The starting design was a nanobody modelled against an NlpC/P60 family protein from Erythrobacteraceae, lying across a helix and the strands beside it.

The target sequence, possibly one domain of the protein: MSAGTSEAARLVEAARSMIGCPFLLFGRNPATGLDCIGLVAACLAAIGREHFAPVGYGLRNRSIDGLLDCAVRSGFVPVSGPLRPGDIALVGPAPGQHHLLVIEQPRAVIHAHAGLRRVVREPVAGELDRIMHWRLGPREGA

The starting nanobody: DVQLQASGGGSVQAGGSLRLSCVASQNISSLPVAGWYRQVPGSQRERVALIYKDFTEYAGSVEGRFTISRDNAKNSIYLQMNNLKPEDSAVYYCRAWGSGSYWGQGTQVTVSS

Folding the sequences together gives this model.
Amino acid sequence: MSAGTSEAARLVEAARSMIGCPFLLFGRNPATGLDCIGLVAACLAAIGREHFAPVGYGLRNRSIDGLLDCAVRSGFVPVSGPLRPGDIALVGPAPGQHHLLVIEQPRAVIHAHAGLRRVVREPVAGELDRIMHWRLGPREGA
Amino acid sequence: DVQLQASGGGSVQAGGSLRLSCVASQNISSLPVAGWYRQVPGSQRERVALIYKDFTEYAGSVEGRFTISRDNAKNSIYLQMNNLKPEDSAVYYCRAWGSGSYWGQGTQVTVSS
Repeated sequence: MSAGTSEAARLVEAARSMIGCPFLLFGRNPATGLDCIGLVAACLAAIGREHFAPVGYGLRNRSIDGLLDCAVRSGFVPVSGPLRPGDIALVGPAPGQHHLLVIEQPRAVIHAHAGLRRVVREPVAGELDRIMHWRLGPREGA
Repeated sequence: DVQLQASGGGSVQAGGSLRLSCVASQNISSLPVAGWYRQVPGSQRERVALIYKDFTEYAGSVEGRFTISRDNAKNSIYLQMNNLKPEDSAVYYCRAWGSGSYWGQGTQVTVSS
């Protein structure tokens, strides 16, 4: 019996297990490298969810169309209100740059950091300024 | 390069309504996320509304009074503003995200008591 661990909590634990994985643009394999999309996909795989990621696209290519479609197809729903653990947030740290963060807790995120060349956990001062965020919805048909 | 043109601002009495429009220079379907921001002189711009397909999000101060919508056939994003209050007075800007992030020119809304 699961000890009351929610799917959101399992997603966060999967993200924690990826800390230190190498960064690789278009990377989808924790052993060889992940980008921000690859991190989310690897987390979904680790918790037994089907996942869909855009082929050949990274958020650093400035397009969000494929990412938005794949998030919905992967079972994430857009939500409003406060961030919760297990949410995925889309941010734009610079014009034309977009990045995905896994929300570990209200003031901490896990993400594939290109500059540090690995998946890291970072504290967030204040309220996270995001474009939008998603929450993993119920599994359809177990 | 996408250009956005905001219009529809003006002066209105408290309790009144205005509809802002934002027209894009190219097919807005390539801009899946759009929003409206407002700015009072001396302050940072604040987001008041966001739209993505069926999903909408509003700032608490305008929820229930403002409605964002889009019409891809007209390459337009709208903000219907009802029950306006003096604190809604600001310059309003539209914004859209796609391959990049784009801002419209502002349109002034002035609500007198």

Residues are numbered sequentially along each chain, not by an antibody scheme. P32 in CDR1 rested on the target's I64, D65 and L68. In CDR2, Y52 lay against target L68 and M132, F55 covered P78, V79, S80 and M132, and E57 touched S80. W97 in CDR3 met the target's I131, whose backbone formed a hydrogen bond with framework residue R47. All structures and binding effects described here were computed, not measured.

For the K53W candidate, the predicted affinity declined sharply. K53, in CDR2, had only grazed the target's D69, and the variant could not be placed with confidence. A bulky, neutral indole may suit that acidic neighbourhood less well than a flexible, positive lysine. The starting sequence remained the working design.

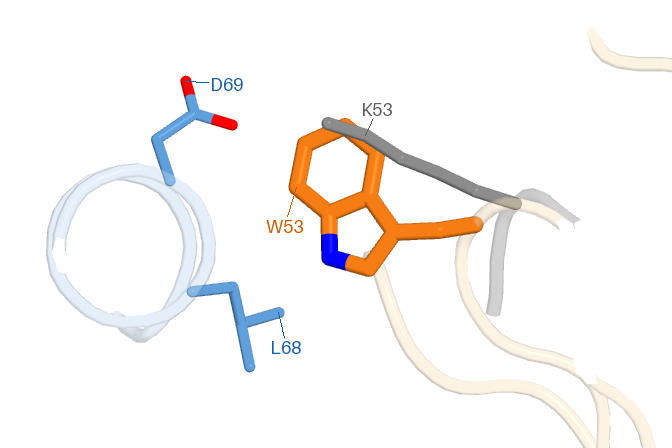
K53W near target L68 and D69, overlaid on the earlier pose, with the old side chain gray, the new one orange and target residues blue. These views use one predicted model apiece and draw its polar contacts as dashes; the description keeps to bonds found in a majority of the models.

Candidate Y52W/S99T/G100N behaved in the model as a severely compromised binder. It enlarged the ring lying on target L68 and M132 and altered two CDR3 residues that had skimmed the target near R62. No reliable pose emerged to show which substitution was responsible, and none was kept.

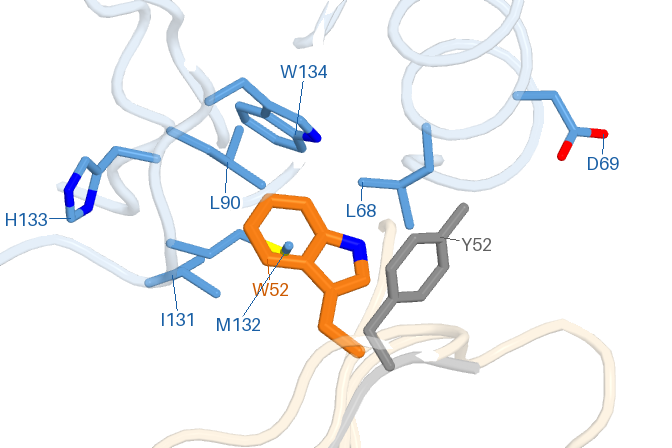
Y52W overlaid on the earlier pose, among target residues including L68, M132 and W134.

With V33P/Y52W/S101D, the nanobody was predicted to bind more tightly than the working design. In CDR1, P33 settled against target I64, L68, I131 and M132, which valine had scarcely reached, while P32 lost its packing. W52 kept the contacts of tyrosine and extended to target V72 and P78. D101, in CDR3, only brushed the target's G96. Fuller coverage of the nonpolar surface plausibly explained the gain, though no single substitution could be credited. This became the working design.

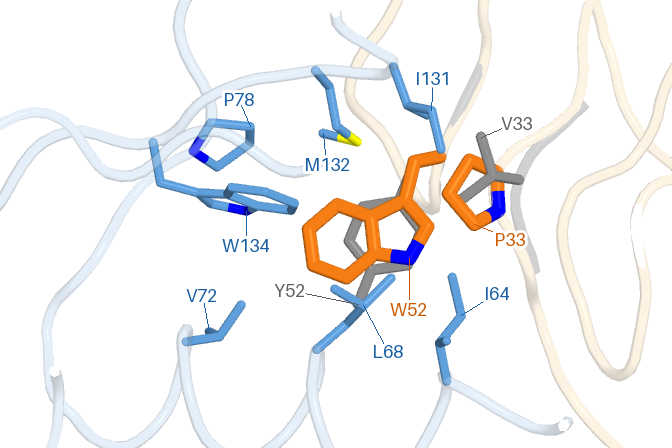
Y52W and V33P with target I64, L68, V72, P78, I131 and M132.

P32K/P33V/W52Y made the binder, by prediction, far inferior to the working design. It withdrew the proline and tryptophan that had spread over the target's nonpolar patch, and put lysine where P32 had been just touching target D65. The lost coverage may have mattered, but the model offered no trustworthy pose, and the candidate was dropped.

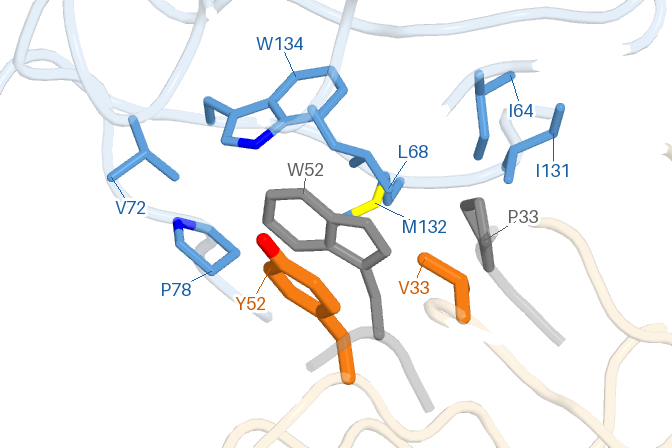
W52Y and P33V beside target I64, L68, V72, P78 and M132.

The expected effect of P32K/P33V/W97L was stronger binding. Where W97 had packed only on the target's I131, L97 also reached I64 and H98. Binder residues L50 and R95 joined it on I131, suggesting that the smaller side chain let the surfaces fit more closely. V33 packed on target L68 alone, and K32 merely grazed it. There were apparent costs: binder K53 lost a salt bridge to D69, F55 left M132, and R47 approached the similarly charged R130 of the target. All three substitutions entered the working design.

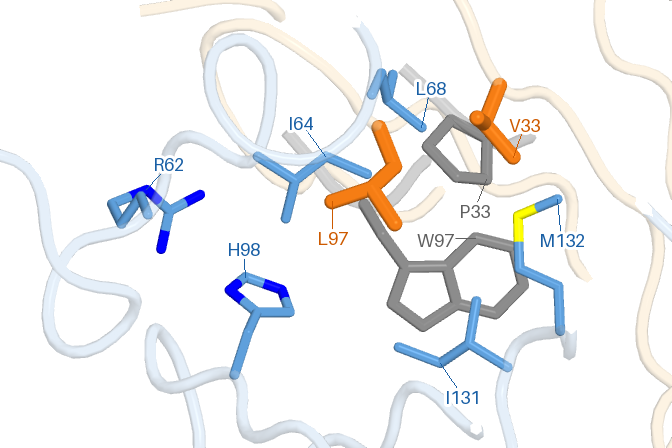
W97L and P33V with target R62, I64, L68, H98, I131 and M132.

For W52Y/G98S/D101T, the computed affinity fell steeply, and no dependable pose was found. In the working design, the backbone of binder G98 was hydrogen-bonded to target S63 and to the backbone of I64. D101 bonded to target R62 through its backbone, and both packed on and hydrogen-bonded to target H98. Adding a side chain to the glycine or removing the carboxylate could have upset this arrangement, although the ring at position 52 had shrunk too. The working design stood.

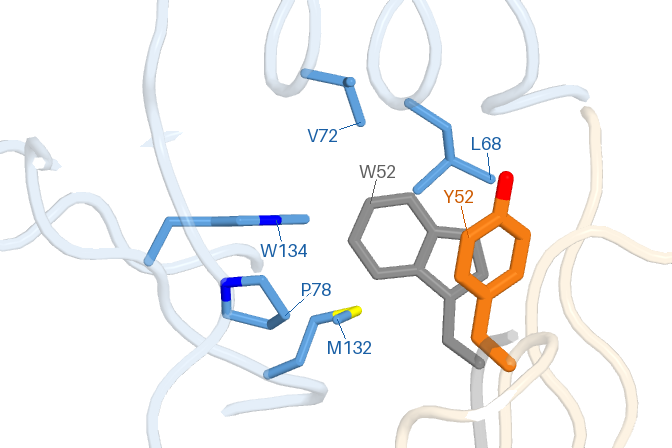
W52Y overlaid on the earlier pose, near target L68, V72, P78, M132 and W134.

Candidate W52Y behaved as an improved binder in the model and became the working design. Tyrosine gave up target V72 and W134 but kept L68, P78 and M132, while binder V33 gained contact with M132. A better fit among neighbours apparently outweighed the larger ring's reach.

This result also clarified two earlier ones. The failure of W52Y/G98S/D101T now pointed to its CDR3 substitutions. In addition, the new working design differed from the unsuccessful P32K/P33V/W52Y candidate only in having leucine instead of tryptophan at position 97, which isolated the predicted benefit of leucine in this background.

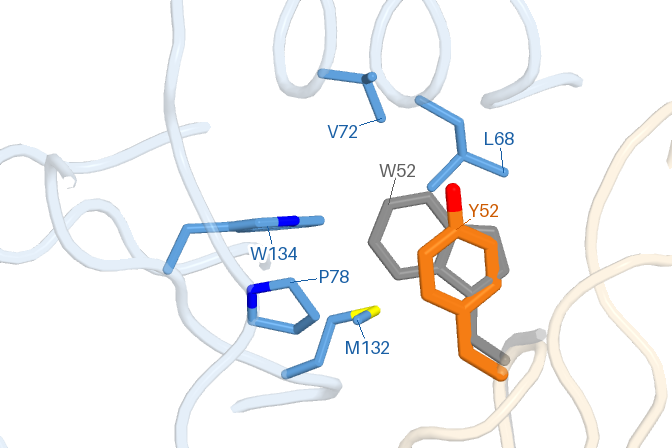
W52Y with target L68, V72, P78, M132 and W134.

With F55A, the model gave a much looser binder than the working design, which was retained. Phenylalanine had spanned the target's P78, V79 and S80, whereas alanine reached only P78, and binder L50 also lost its contact with M132. A methyl group seemed too small to replace a broad ring on this stretch.

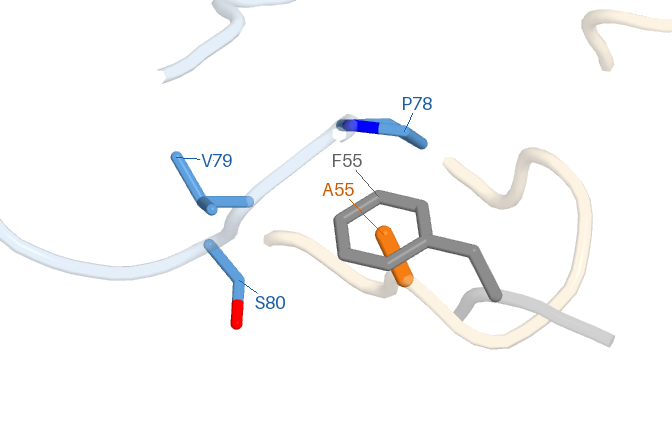
F55A against target P78, V79 and S80.

F55Q/R95V/S99Y left the binder far inferior in predicted affinity, with no credible pose. It replaced the same ring with a polar amide, shortened the CDR3 arginine lying on target I131, and added bulk at S99, whose backbone had bonded to target D65. Any of these could have done the damage, and none was carried forward.

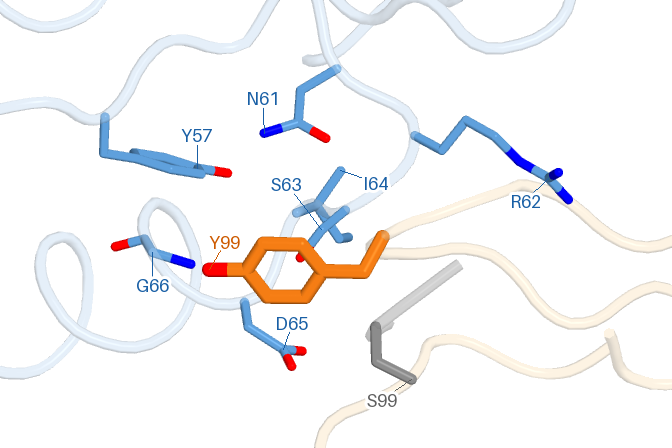
S99Y overlaid on the earlier pose, near target R62, S63, I64 and D65.

The computed effect of S30D/Y52W/L97F was much weaker binding, and the candidate was set aside without a settled pose. W52 had been accommodated in an otherwise identical design, so suspicion fell on its companions. D30 may have been repelled by the target's D65, which serine had lightly touched, or F97 may have been too large for the space among target I64, H98 and I131.

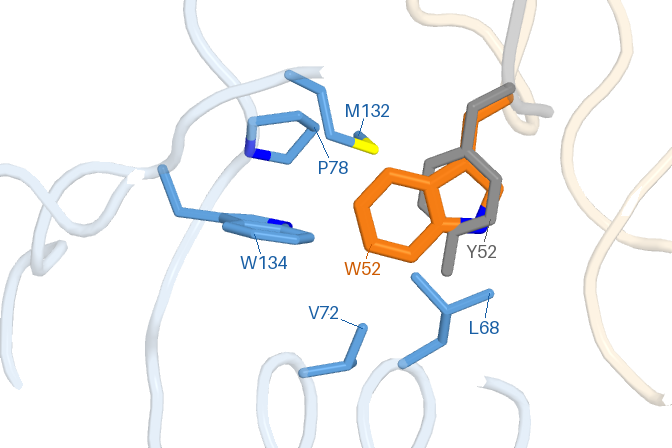
Y52W beside target L68, V72, P78, M132 and W134.

For Y52F/S99R/D101E, the modelled affinity dropped markedly, and the nanobody adopted a different pose. F52 lay on target V77 instead of L68, P78 and M132. The backbone of R99 bonded to target R73 instead of D65, and E101, having left R62 and H98, sat near the like charge of target D69. Because the whole binder moved, these contacts did not reveal the cause. The working design was unchanged.

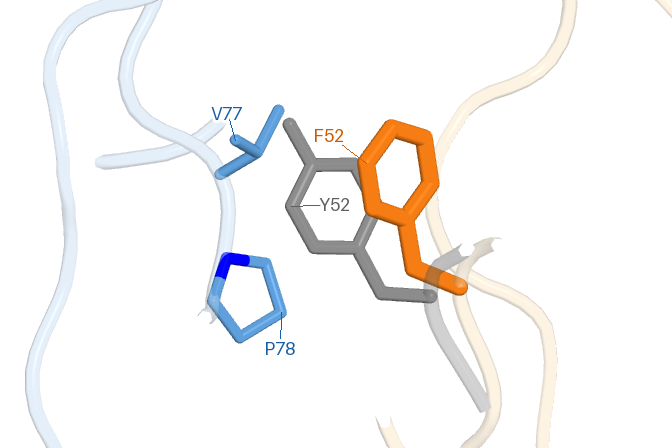
Y52F near target V77 and P78, with the old binder overlaid on the new pose.

Candidate L97V was predicted to be a compromised binder and was not adopted. Valine still touched the target's I64 but lost H98 and I131. Being one carbon shorter and branched closer to the backbone, it probably could not bridge them as leucine had.

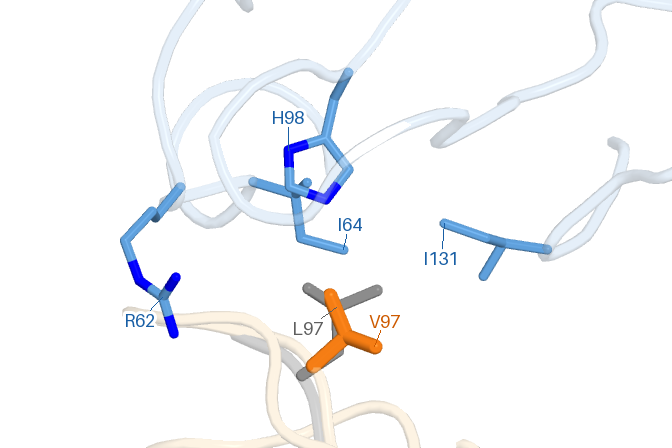
L97V with target R62, I64, H98 and I131.

With F55Y/E57D/R95G, binding was expected to be far looser, and the pose was uncertain. The ring on target P78 to S80 gained a hydroxyl, and the side chain at binder position 95 vanished from I131. Binder E57, which had touched target S80 and hydrogen-bonded to the backbone of G81, was shortened, perhaps beyond reach of that bond. These effects could not be separated, and the candidate was discarded.

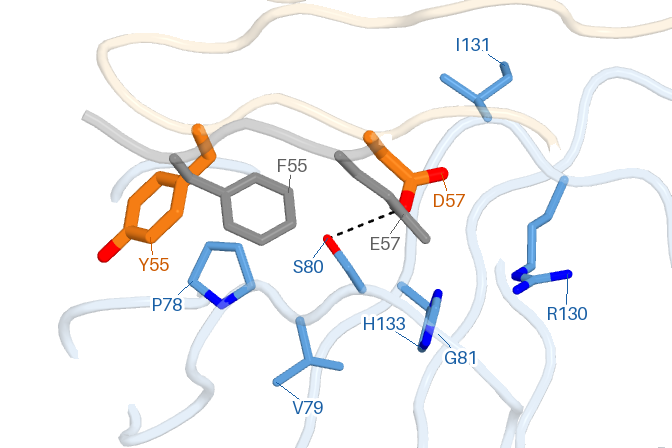
E57D and F55Y near target P78, V79, S80 and G81.

L50M/Y52A/F55Y made the binder far inferior to the working design in the calculation and was also rejected. It altered three CDR2 residues that together covered the target from I131 and M132 across to L68 and S80. Removing the ring at position 52 was a plausible cause, but there was no convincing pose and no candidate testing it alone.

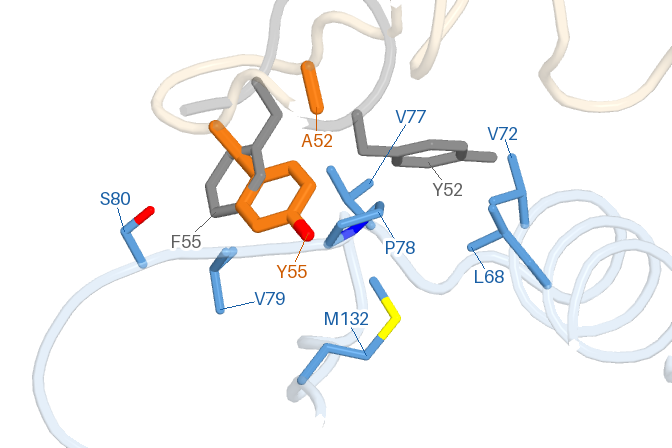
F55Y and Y52A with target L68, P78, V79, S80 and M132.

The predicted effect of T56I/L97W/D101T was far weaker binding, in a different pose. W97 lay on target D69 and V72, away from the site leucine had filled, and both it and T101 hydrogen-bonded to D69. Position 56, in CDR2, made no steady contact before or after. The new bonds apparently did not repay the loss of the CDR3 contacts around target H98, and the working design stayed.

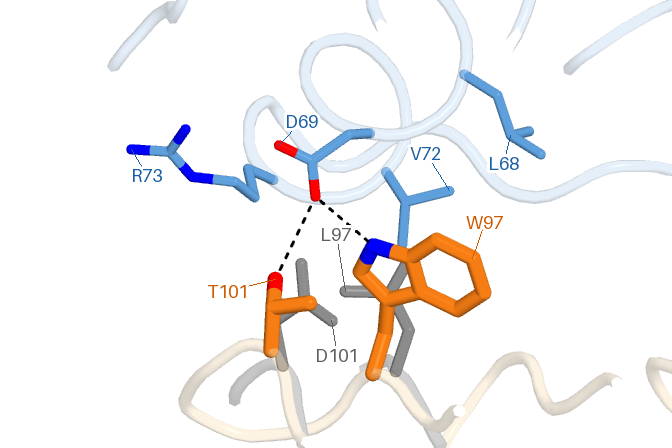
L97W and D101T near target L68, D69, V72 and R73, with the old binder overlaid on the new pose.

For F55W/G98N/G100Y, the predicted affinity declined greatly, leaving no well-defined pose. Besides enlarging the ring on target P78 to S80, it replaced two CDR3 glycines lying beside the target's R62 to I64 loop. Glycine allows close approach and unusual backbone angles, and either may have been needed. The substitutions were not kept.

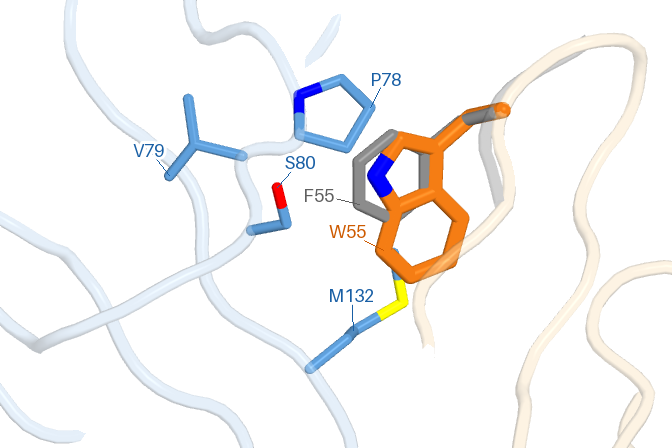
F55W overlaid on the earlier pose, beside target P78, V79, S80 and M132.

Candidate R95L/D101Y/Y102Q behaved computationally as a badly compromised binder and was not retained. It removed the arginine on target I131 and the aspartate bonded to target H98, and changed a tyrosine that had only skirted R62. Loss of the polar anchor was one possible explanation, but the model could not position this variant reliably.

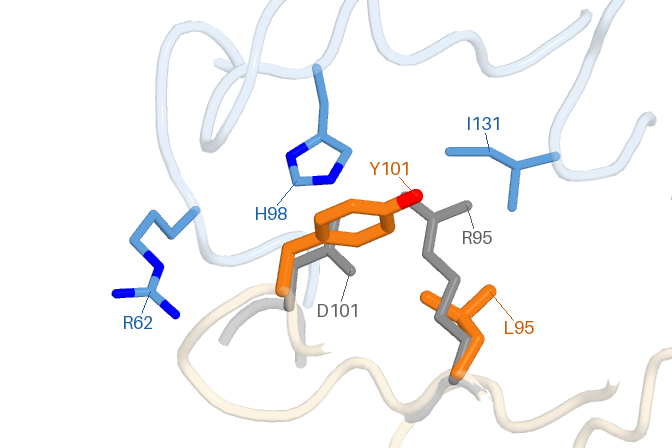
D101Y and R95L overlaid on the earlier pose, near target R62, H98 and I131.

The best design overall was the one reached with the single substitution W52Y. It differed from the start by P32K/W97L/S101D, had a confidently modelled interface, and was predicted to bind far better.

Its sequence was: DVQLQASGGGSVQAGGSLRLSCVASQNISSLKVAGWYRQVPGSQRERVALIYKDFTEYAGSVEGRFTISRDNAKNSIYLQMNNLKPEDSAVYYCRALGSGDYWGQGTQVTVSS

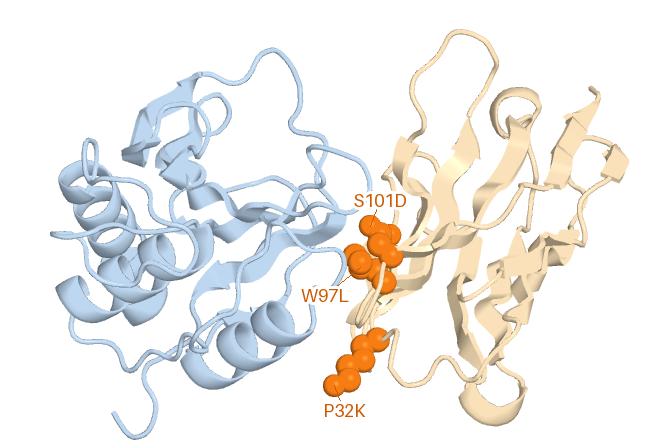
The final complex, with the target pale blue, the binder pale orange and the side chains that differ from the start as orange spheres.

The predictions favored a binder that covered the target's nonpolar patch with side chains of well-matched size. At position 97, leucine bridged target I64, H98 and I131, where valine fell short and tryptophan fitted poorly. At position 52, an aromatic ring lay on target L68, P78 and M132, with tyrosine preferred to tryptophan in the final setting. At position 55, phenylalanine covered target P78 to S80 as alanine could not. The binder's V33, L50 and the long side chain of R95 completed the packing.

Around that core, the favored design hydrogen-bonded to the target backbone through R47 and E57, held the target's R62 to D65 segment with the CDR3 backbone, and presented D101 to target H98. The predictions argued against trimming positions 55 and 97 or placing a large ring at 97. They also suggested keeping binder G98, R95 and D101 and avoiding bulk at 99 and 100, although these positions were only ever changed in combination with others.